# Mutating an antibody Fv against a DinI-like protein

The target was a small DinI-like family protein from Enterobacterales. Its site combined an acidic helix, the C-terminal loop that follows it, and neighbouring aromatic and aliphatic side chains.

Target sequence: MLNIDIKFTERDIQGMPKGSMSALEKEIIKKIGIRYSDMILRVRKSSSQGINISGVKGEEKKQVMKAIEKIWEDDSWLPL

Starting Fv: VH: QVQLKESGPGLVAPSQSLSITCTVSGFDTDLYEVNWVRQPPEKGLEWLGMIGPFETTTYNSALKSRLSITKDNSKSQVFLKMNSLQTDDTARYYCAMKVVLTRKDYWGQGTLVTVSA VL: NIMMTQSPSSLAVSAGEKVTMSCKSSQSLSNKDSGKNQLAWYQQKPGQSPKLLIYWASIRYSGVPDRFTGSGSGTDFTLTINSVQTEDLAVYYCHQFRDGHTFGGGTKLEIK

Predicted starting complex, target first:
Amino acid sequence: MLNIDIKFTERDIQGMPKGSMSALEKEIIKKIGIRYSDMILRVRKSSSQGINISGVKGEEKKQVMKAIEKIWEDDSWLPL
Amino acid sequence: QVQLKESGPGLVAPSQSLSITCTVSGFDTDLYEVNWVRQPPEKGLEWLGMIGPFETTTYNSALKSRLSITKDNSKSQVFLKMNSLQTDDTARYYCAMKVVLTRKDYWGQGTLVTVSA
Amino acid sequence: NIMMTQSPSSLAVSAGEKVTMSCKSSQSLSNKDSGKNQLAWYQQKPGQSPKLLIYWASIRYSGVPDRFTGSGSGTDFTLTINSVQTEDLAVYYCHQFRDGHTFGGGTKLEIK
Repeated sequence: MLNIDIKFTERDIQGMPKGSMSALEKEIIKKIGIRYSDMILRVRKSSSQGINISGVKGEEKKQVMKAIEKIWEDDSWLPL
Repeated sequence: QVQLKESGPGLVAPSQSLSITCTVSGFDTDLYEVNWVRQPPEKGLEWLGMIGPFETTTYNSALKSRLSITKDNSKSQVFLKMNSLQTDDTARYYCAMKVVLTRKDYWGQGTLVTVSA
Repeated sequence: NIMMTQSPSSLAVSAGEKVTMSCKSSQSLSNKDSGKNQLAWYQQKPGQSPKLLIYWASIRYSGVPDRFTGSGSGTDFTLTINSVQTEDLAVYYCHQFRDGHTFGGGTKLEIK
């Protein structure tokens, strides 16, 4: 079972357009959730930034990391 | 204030390798992409490649065999290596950072690399 | 690979005049999911690093004067400067980021 936990600091969030964390959550569900329908996803505020991917290993984990990175690099999903 | 600074060798002999370091300061997250762009004297901009937050790289297909981009998040540094330099690789080399979630775009001042015997 | 063609390669105008320059791509830059055109315009003044002017074809970057207007969609894009100022002396580059990254060849703007 794929688990994705993405944490942002308050400073990170203050630099974002309003609604950016919700938009990121929706984009990950859209692009990754189709293949991993039982995925647990958290996009949240925390005292430290970080990304944790668990429940998959090896090449499958690398493919998930690459998919998240493609989402990150495509800025078209960000709010105005 | 986010700042990027390129540090490179200045002068390189033909057939040697180029190593340039981009140091990122004033930013406390690893969630950014870095692009490398070069500009020969009095010519246009040429995109070389990029490295994303999870270190996935993409390269200009014409230059791919000669390029390697890596990063060291503990030092806030991104590295460009280019092999087999020739005189037409003489250019100003820039690093540019895009912080996707903020839509902020930052460029270094560039570093001039001259390839000459 | 997406090719980018800018025209004209250079032009000279008097201060206060309207300037229009063209950028064309070999493939559509429209993202099917968002409908956004993944095209930016950069300004590079003599001796300086490039600076972002316009992103998503038409959105001005923070601090960019409203005399700069980006327009177009798909494969055809335009940068317009309504009333050119002397400080607008620069080379202007379009940049696609729909598939990889490609800069256009640039349009050099000179002020008479």

All structures and binding effects here were computed, and none was measured in an experiment. A script chose the mutations and applied each set to the working design, meaning the best one so far. Antibody residues are labelled heavy or light, and numbering runs sequentially along each chain.

## Heavy Leu101→Asp / light Phe97→Ile

Predicted binding was impaired under this pair. Heavy Leu101, in CDR-H3, had nestled among target Phe8, Met16, Trp72, Trp77 and Leu78, and aspartate kept only Met16. Light position 97, in CDR-L3, only grazed the target with either side chain. Putting a charge in a greasy patch was the likelier problem, though this candidate did not separate the two mutations.

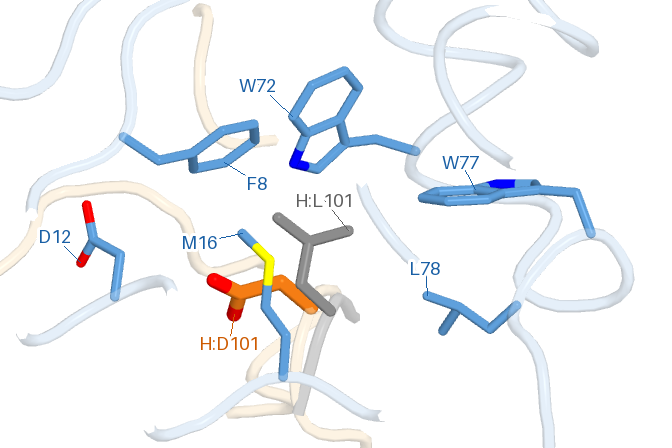
Heavy Leu101→Asp, with the old side chain gray, the new one orange and target residues, including Phe8, Met16 and Trp72, blue. Dashes in these pictures mark polar contacts in a single prediction; the text goes by what most predictions agree on, which may be fewer bonds.

## Heavy Leu31→Phe / Tyr32→Gly

These CDR-H1 changes left predicted affinity essentially unaltered, and neither was kept. Heavy Phe31 still met target Phe8 but traded Trp72 for Gln49 and Gly50, while heavy position 32 made no lasting contact before or after. The loop also lost a salt bridge to target Arg11 and a hydrogen bond to Gln49, which the new packing may have offset.

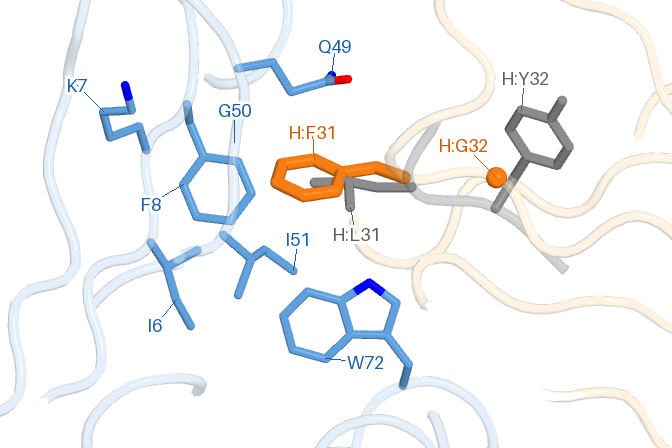
Heavy Leu31→Phe / Tyr32→Gly beside target Phe8, Gln49, Gly50 and Trp72.

## Heavy Phe54→Ser / Thr56→Pro

This variant was predicted to bind far worse. In CDR-H2, heavy Phe54 had lain against target Ile51, Met65, Ile68 and Glu69, while heavy Thr56 hydrogen-bonded to Glu69 through both backbone and side chain. The candidate could not be placed reliably on the target, so its contacts were unknown. Serine lacks the ring and proline lacks a backbone NH, so two neighbouring anchors may have gone at once.

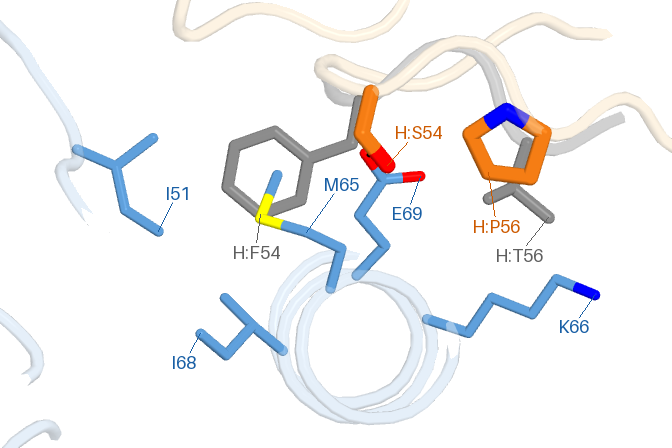
Heavy Phe54→Ser / Thr56→Pro with target Ile51, Met65, Ile68 and Glu69.

## Heavy Phe54→Ser / Leu101→Phe

The pair was predicted to be neutral for binding, so the working design stayed. Heavy Ser54 retained only target Met65. Heavy Phe101 remained in the hydrophobic patch, touching target Phe8, Met16, Trp72 and Trp77 and exchanging Leu78 for Leu24. The ring gained in one loop may have compensated for the ring lost in the other, although CDR-H1 contacts shifted too.

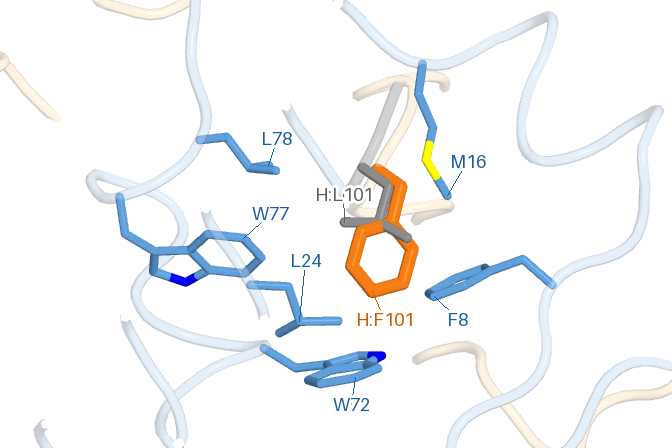
Heavy Leu101→Phe among target Phe8, Met16, Leu24, Trp72 and Trp77.

## Heavy Phe54→Ser / light Asp33→Asn

The prediction for this candidate was reduced binding. Heavy Ser54 hydrogen-bonded to target Glu69 but could not reach Ile51 or Ile68. In CDR-L1, neutral light Asn33 gave up the aspartate's salt bridge to target Lys31. The new hydrogen bond apparently did not repay the combined losses.

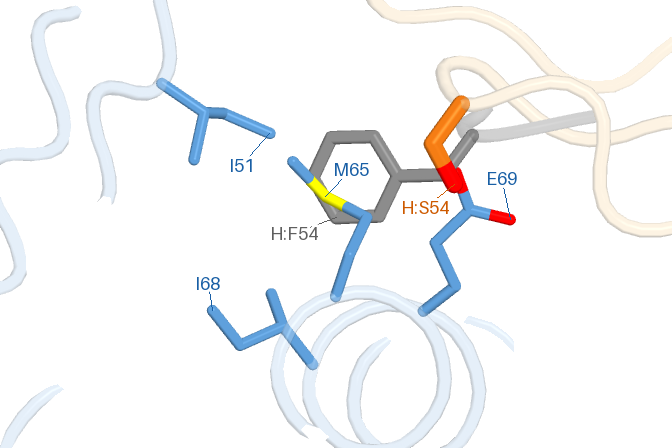
Heavy Phe54→Ser facing target Ile51, Met65, Ile68 and Glu69.

## Heavy Phe54→Ala / Leu101→Arg

Modelled binding was severely impaired under these mutations. Both original side chains had rested on hydrophobic groups, heavy Phe54 around target Ile51 and heavy Leu101 around target Phe8. No dependable arrangement of the new complex emerged. Plausibly, trimming one anchor while charging the other left too little to hold the antibody in place.

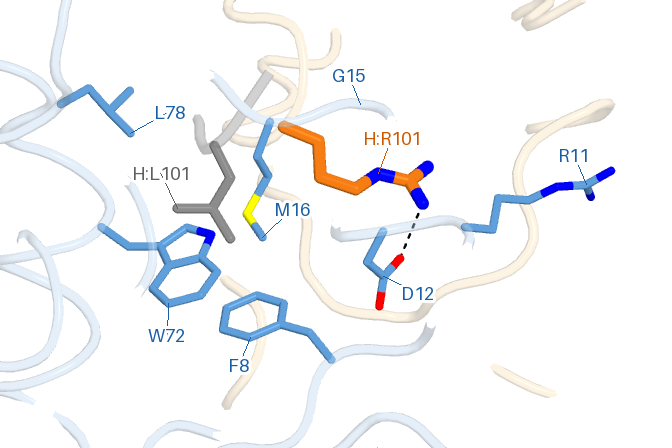
Heavy Leu101→Arg with target Phe8, Met16, Trp72 and Leu78.

## Heavy Phe54→Ala

On its own, this change decreased predicted affinity. Alanine preserved the backbone hydrogen bond and packing with target Glu69, but lost Ile51, Met65 and Ile68. Because the backbone interaction survived, the result suggested that the ring's hydrophobic contacts mattered in their own right.

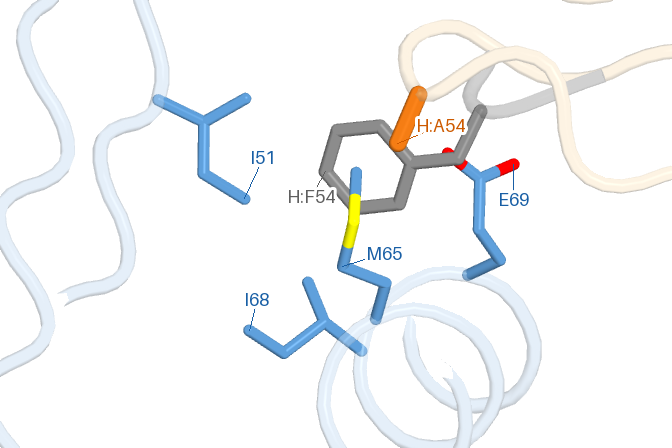
Heavy Phe54→Ala opposite target Ile51, Met65, Ile68 and Glu69.

## Heavy Leu101→Arg

The single arginine variant was expected to bind worse. It kept target Met16 and hydrogen-bonded to the backbone of Gly15, but abandoned Phe8, Trp72, Trp77 and Leu78. Together with the earlier aspartate, this implied that the patch disliked charge of either sign. Neither this mutation nor heavy Phe54→Ala alone cost as much as the two combined.

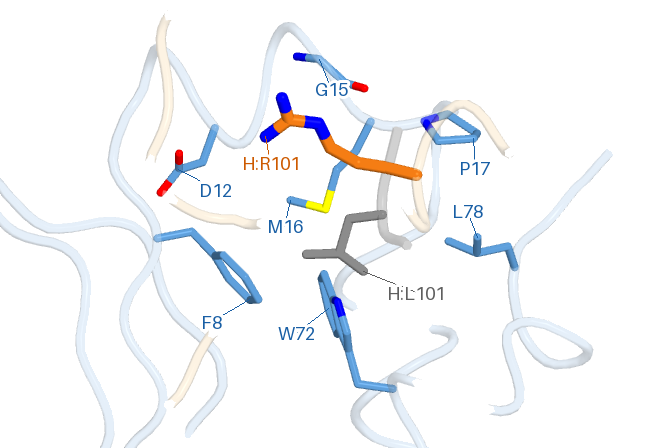
Heavy Leu101→Arg near target Phe8, Gly15, Met16 and Trp72.

## Heavy Asp30→Thr / Pro53→Ile

This pair was predicted to be strongly beneficial for binding and became the working design. Heavy Asp30 had only brushed target Gln49, whereas threonine made a backbone hydrogen bond to it. Heavy Ile53 kept proline's packing against target Glu69 and Trp72 and added a backbone hydrogen bond to Glu69, something proline cannot donate. Removing an aspartate near an acidic site may also have helped, and neither mutation could be credited alone.

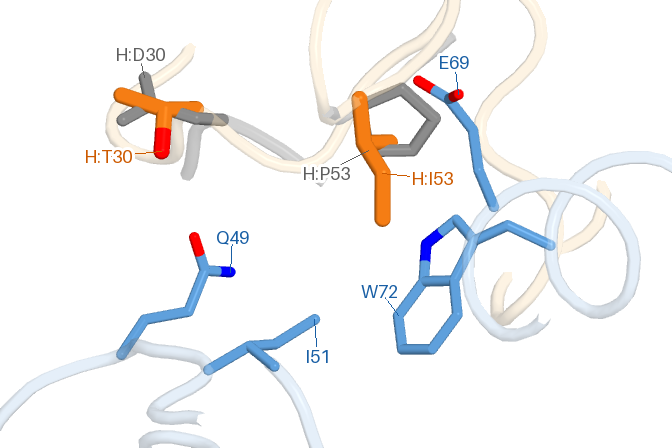
Heavy Asp30→Thr / Pro53→Ile with target Gln49, Ile51, Glu69 and Trp72.

## Heavy Phe54→Ala / Val100→Phe

The computed verdict here was weaker binding. Heavy Ala54 lost the ring's contacts with target Ile51, Ile53 and Ile68. In CDR-H3, heavy Phe100 kept target Trp72 and swapped Asp75 and Leu78 for Leu24 and Trp77. Whatever that packing offered, it did not appear to cover the loss in CDR-H2.

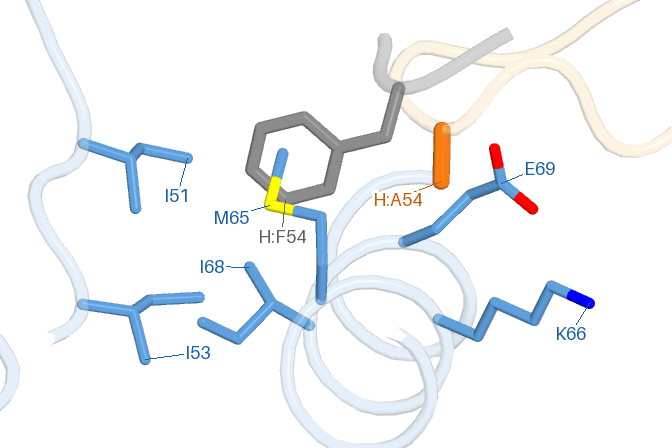
Heavy Phe54→Ala beside target Ile51, Ile53, Met65 and Ile68.

## Heavy Asp28→Ser

Predicted binding was preserved under this mutation, which was not adopted. Heavy Asp28 in CDR-H1 had formed a salt bridge with target Arg11, and serine found no regular partner. The bridge seemed to be worth little, as often happens when water competes for both charges.

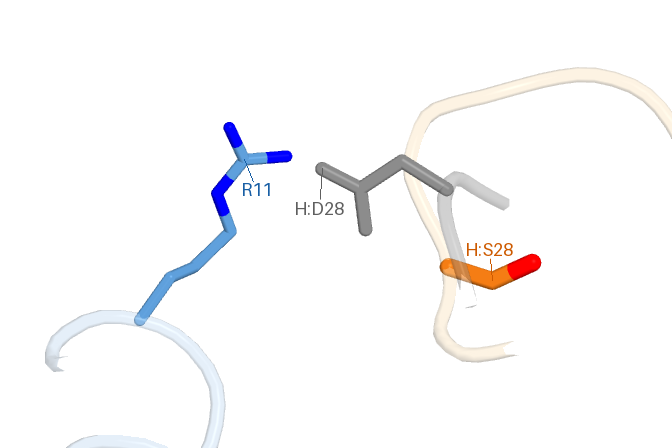
Heavy Asp28→Ser and target Arg11.

## Heavy Glu33→Tyr / Val100→Met

These changes lowered the computed affinity. Heavy Glu33 in CDR-H1 had sat close to the like-charged target Glu73, and tyrosine leaned on Trp72 instead. Heavy Met100 kept target Trp72 but lost Asp75 and Leu78. CDR-H2 also lost two backbone hydrogen bonds to target Glu69, so the bulkier pair may have disturbed more than the removal of repulsion was worth.

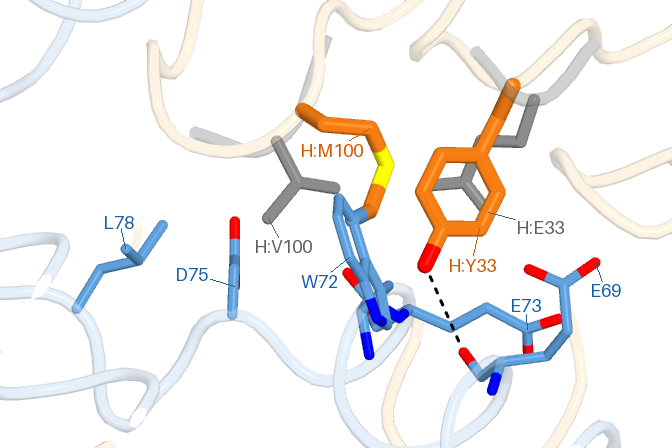
Heavy Glu33→Tyr / Val100→Met with target Trp72, Glu73, Asp75 and Leu78.

## Heavy Gly52→Lys

The lysine variant was predicted to bind better and was carried forward. Glycine in CDR-H2 had scarcely reached target Glu69 and Glu73, while lysine lay along the first and formed a salt bridge with the second. Heavy Ile53 lost its contacts with target Glu69, but a long, positive side chain against the acidic helix apparently outweighed that.

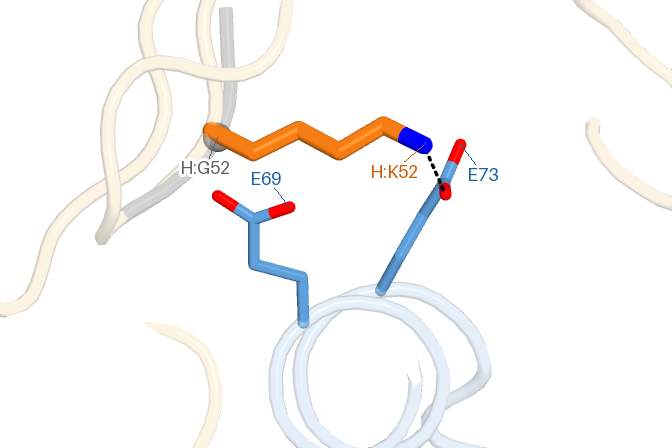
Heavy Gly52→Lys alongside target Glu69 and Glu73.

## Heavy Asp28→Ser / Glu33→Ser

Relative to the working design, the two serines were predicted to benefit binding, and both were kept. Heavy Asp28 had by then no stable partner, whereas serine hydrogen-bonded to target Gln49 through backbone and side chain. Heavy Ser33 hydrogen-bonded to target Glu73 without the negative charge that glutamate had brought to that residue's backbone. Heavy Gly26 and Phe27 also engaged target Arg11. Charge relief was a plausible contributor, but the earlier neutral result for heavy Asp28→Ser came from a different background and could not settle the credit.

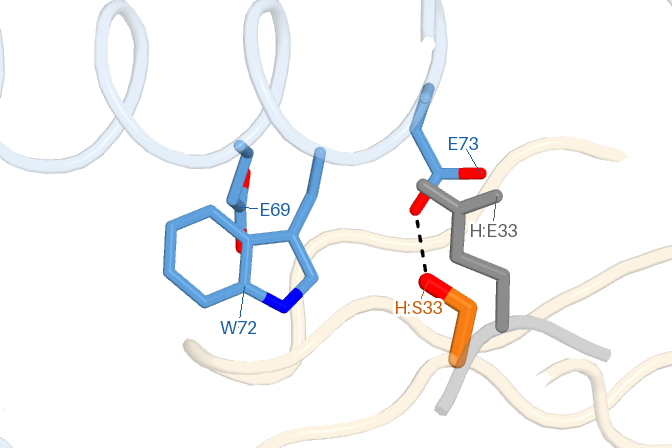
Heavy Glu33→Ser near target Glu69, Trp72 and Glu73.

## Heavy Val100→Phe / light Asp33→Tyr

The prediction was no real change in binding, and the candidate was set aside. Heavy Phe100 held on to target Trp72 and Trp77 while trading Phe8 for Leu78. Light Tyr33 lost the salt bridge to target Lys31 and made no lasting replacement. Either both effects were small or they cancelled.

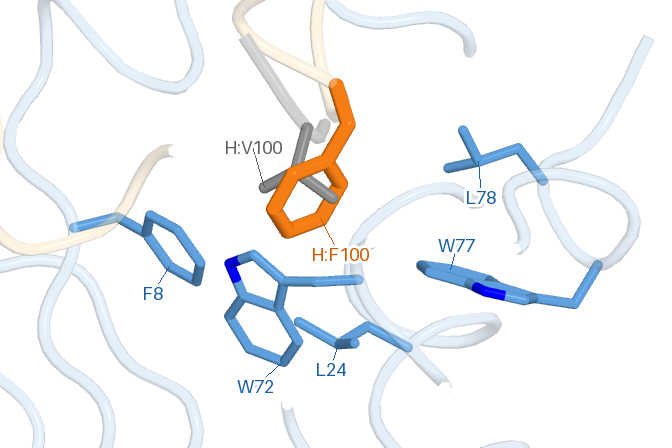
Heavy Val100→Phe among target Phe8, Trp72, Trp77 and Leu78.

## Heavy Asp105→Gln

Modelled binding was preserved under this CDR-H3 mutation, and the working design stayed as it was. Neither side chain made sustained contact with the target. Removing a negative charge seemed to offer nothing at a position without a partner across the interface.

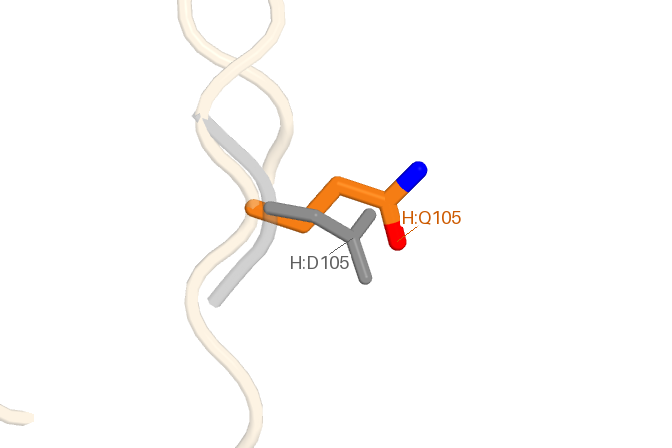
Heavy Asp105→Gln, with no target residue near enough to draw.

## Heavy Ser28→Phe / light Lys36→Asp

Together these changes decreased predicted affinity. Heavy Phe28 rested against target Thr9 and Gln49 but forfeited serine's hydrogen bonds. In CDR-L1, light Lys36 had hydrogen-bonded to the backbone of target Ser76, which aspartate hardly reached. Either loss could have mattered, as could adding a negative charge near an acidic loop.

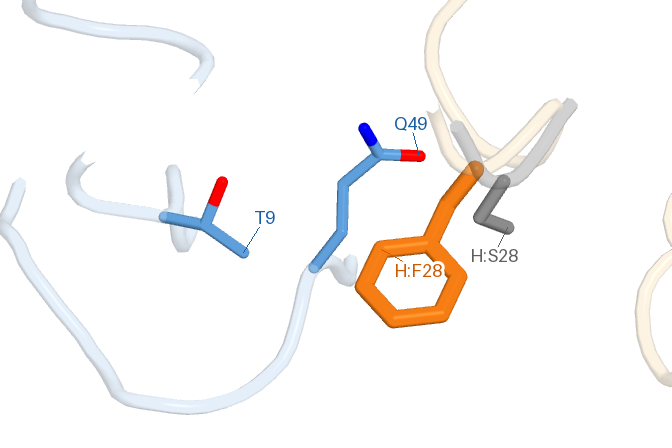
Heavy Ser28→Phe beside target Thr9 and Gln49.

## Heavy Val99→Leu / light Gln38→Arg

This pair was computed to be neutral for binding and was not retained. Heavy Val99 in CDR-H3 had skimmed target Asp12, and leucine made no consistent contact. In CDR-L1, light Arg38 turned a marginal contact with target Asp74 into a salt bridge. The contacts did not explain why that brought no gain.

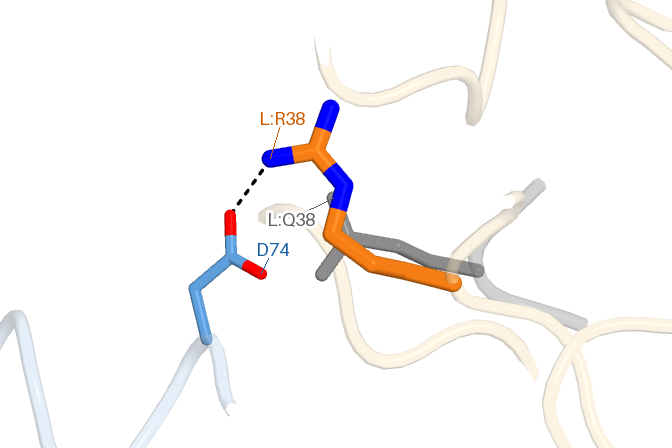
Light Gln38→Arg and target Asp74.

## The best design and what this target wants

The best design carried heavy Asp28→Ser / Asp30→Thr / Glu33→Ser / Gly52→Lys / Pro53→Ile and an unchanged light chain. It was predicted to bind far better than the starting Fv, with a confidently modelled interface.

Final Fv: VH: QVQLKESGPGLVAPSQSLSITCTVSGFSTTLYSVNWVRQPPEKGLEWLGMIKIFETTTYNSALKSRLSITKDNSKSQVFLKMNSLQTDDTARYYCAMKVVLTRKDYWGQGTLVTVSA VL: NIMMTQSPSSLAVSAGEKVTMSCKSSQSLSNKDSGKNQLAWYQQKPGQSPKLLIYWASIRYSGVPDRFTGSGSGTDFTLTINSVQTEDLAVYYCHQFRDGHTFGGGTKLEIK

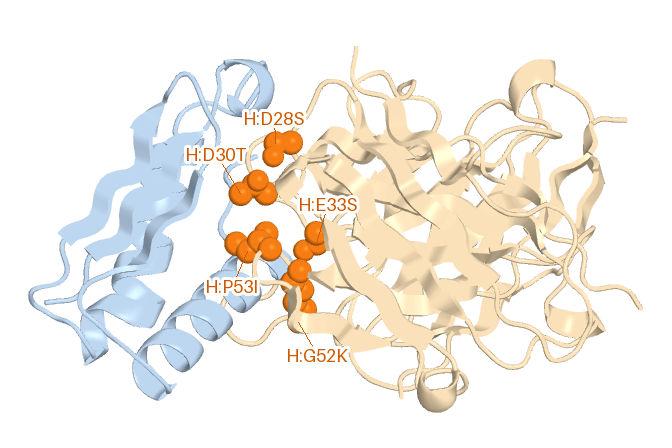
The whole final complex, with the target pale blue, the antibody pale orange and side chains that differ from the start as orange spheres.

The predictions favored two hydrophobic anchors. One was the ring of heavy Phe54 against target Ile51, Ile53, Met65 and Ile68. The other was heavy Val100 and Leu101 in the patch around target Phe8, Met16 and Trp72. Phenylalanine appeared tolerable at either CDR-H3 position, though it was only tested alongside other mutations.

Along the acidic helix, the predictions favored lysine at heavy 52, which in the final model lay against target Glu69 and Glu73 without its earlier salt bridge. As parts of pairs, they also favored isoleucine at heavy 53 and small, uncharged polar residues at heavy 28, 30 and 33, hydrogen-bonding to target Gln49 and Glu73. Heavy Thr56 held target Glu69, heavy Lys98 and Arg103 paired with target Asp75, and light Lys36 and Trp56 gripped the target's C-terminal loop, though none of these was tested alone.

The clearest things to avoid were shrinking heavy Phe54 and charging heavy position 101, especially together. Candidates that stripped hydrogen bonds from heavy Thr56, or from heavy Ser28 and light Lys36, also fared worse. Salt bridges alone were a poor guide, since several came or went without moving predicted binding.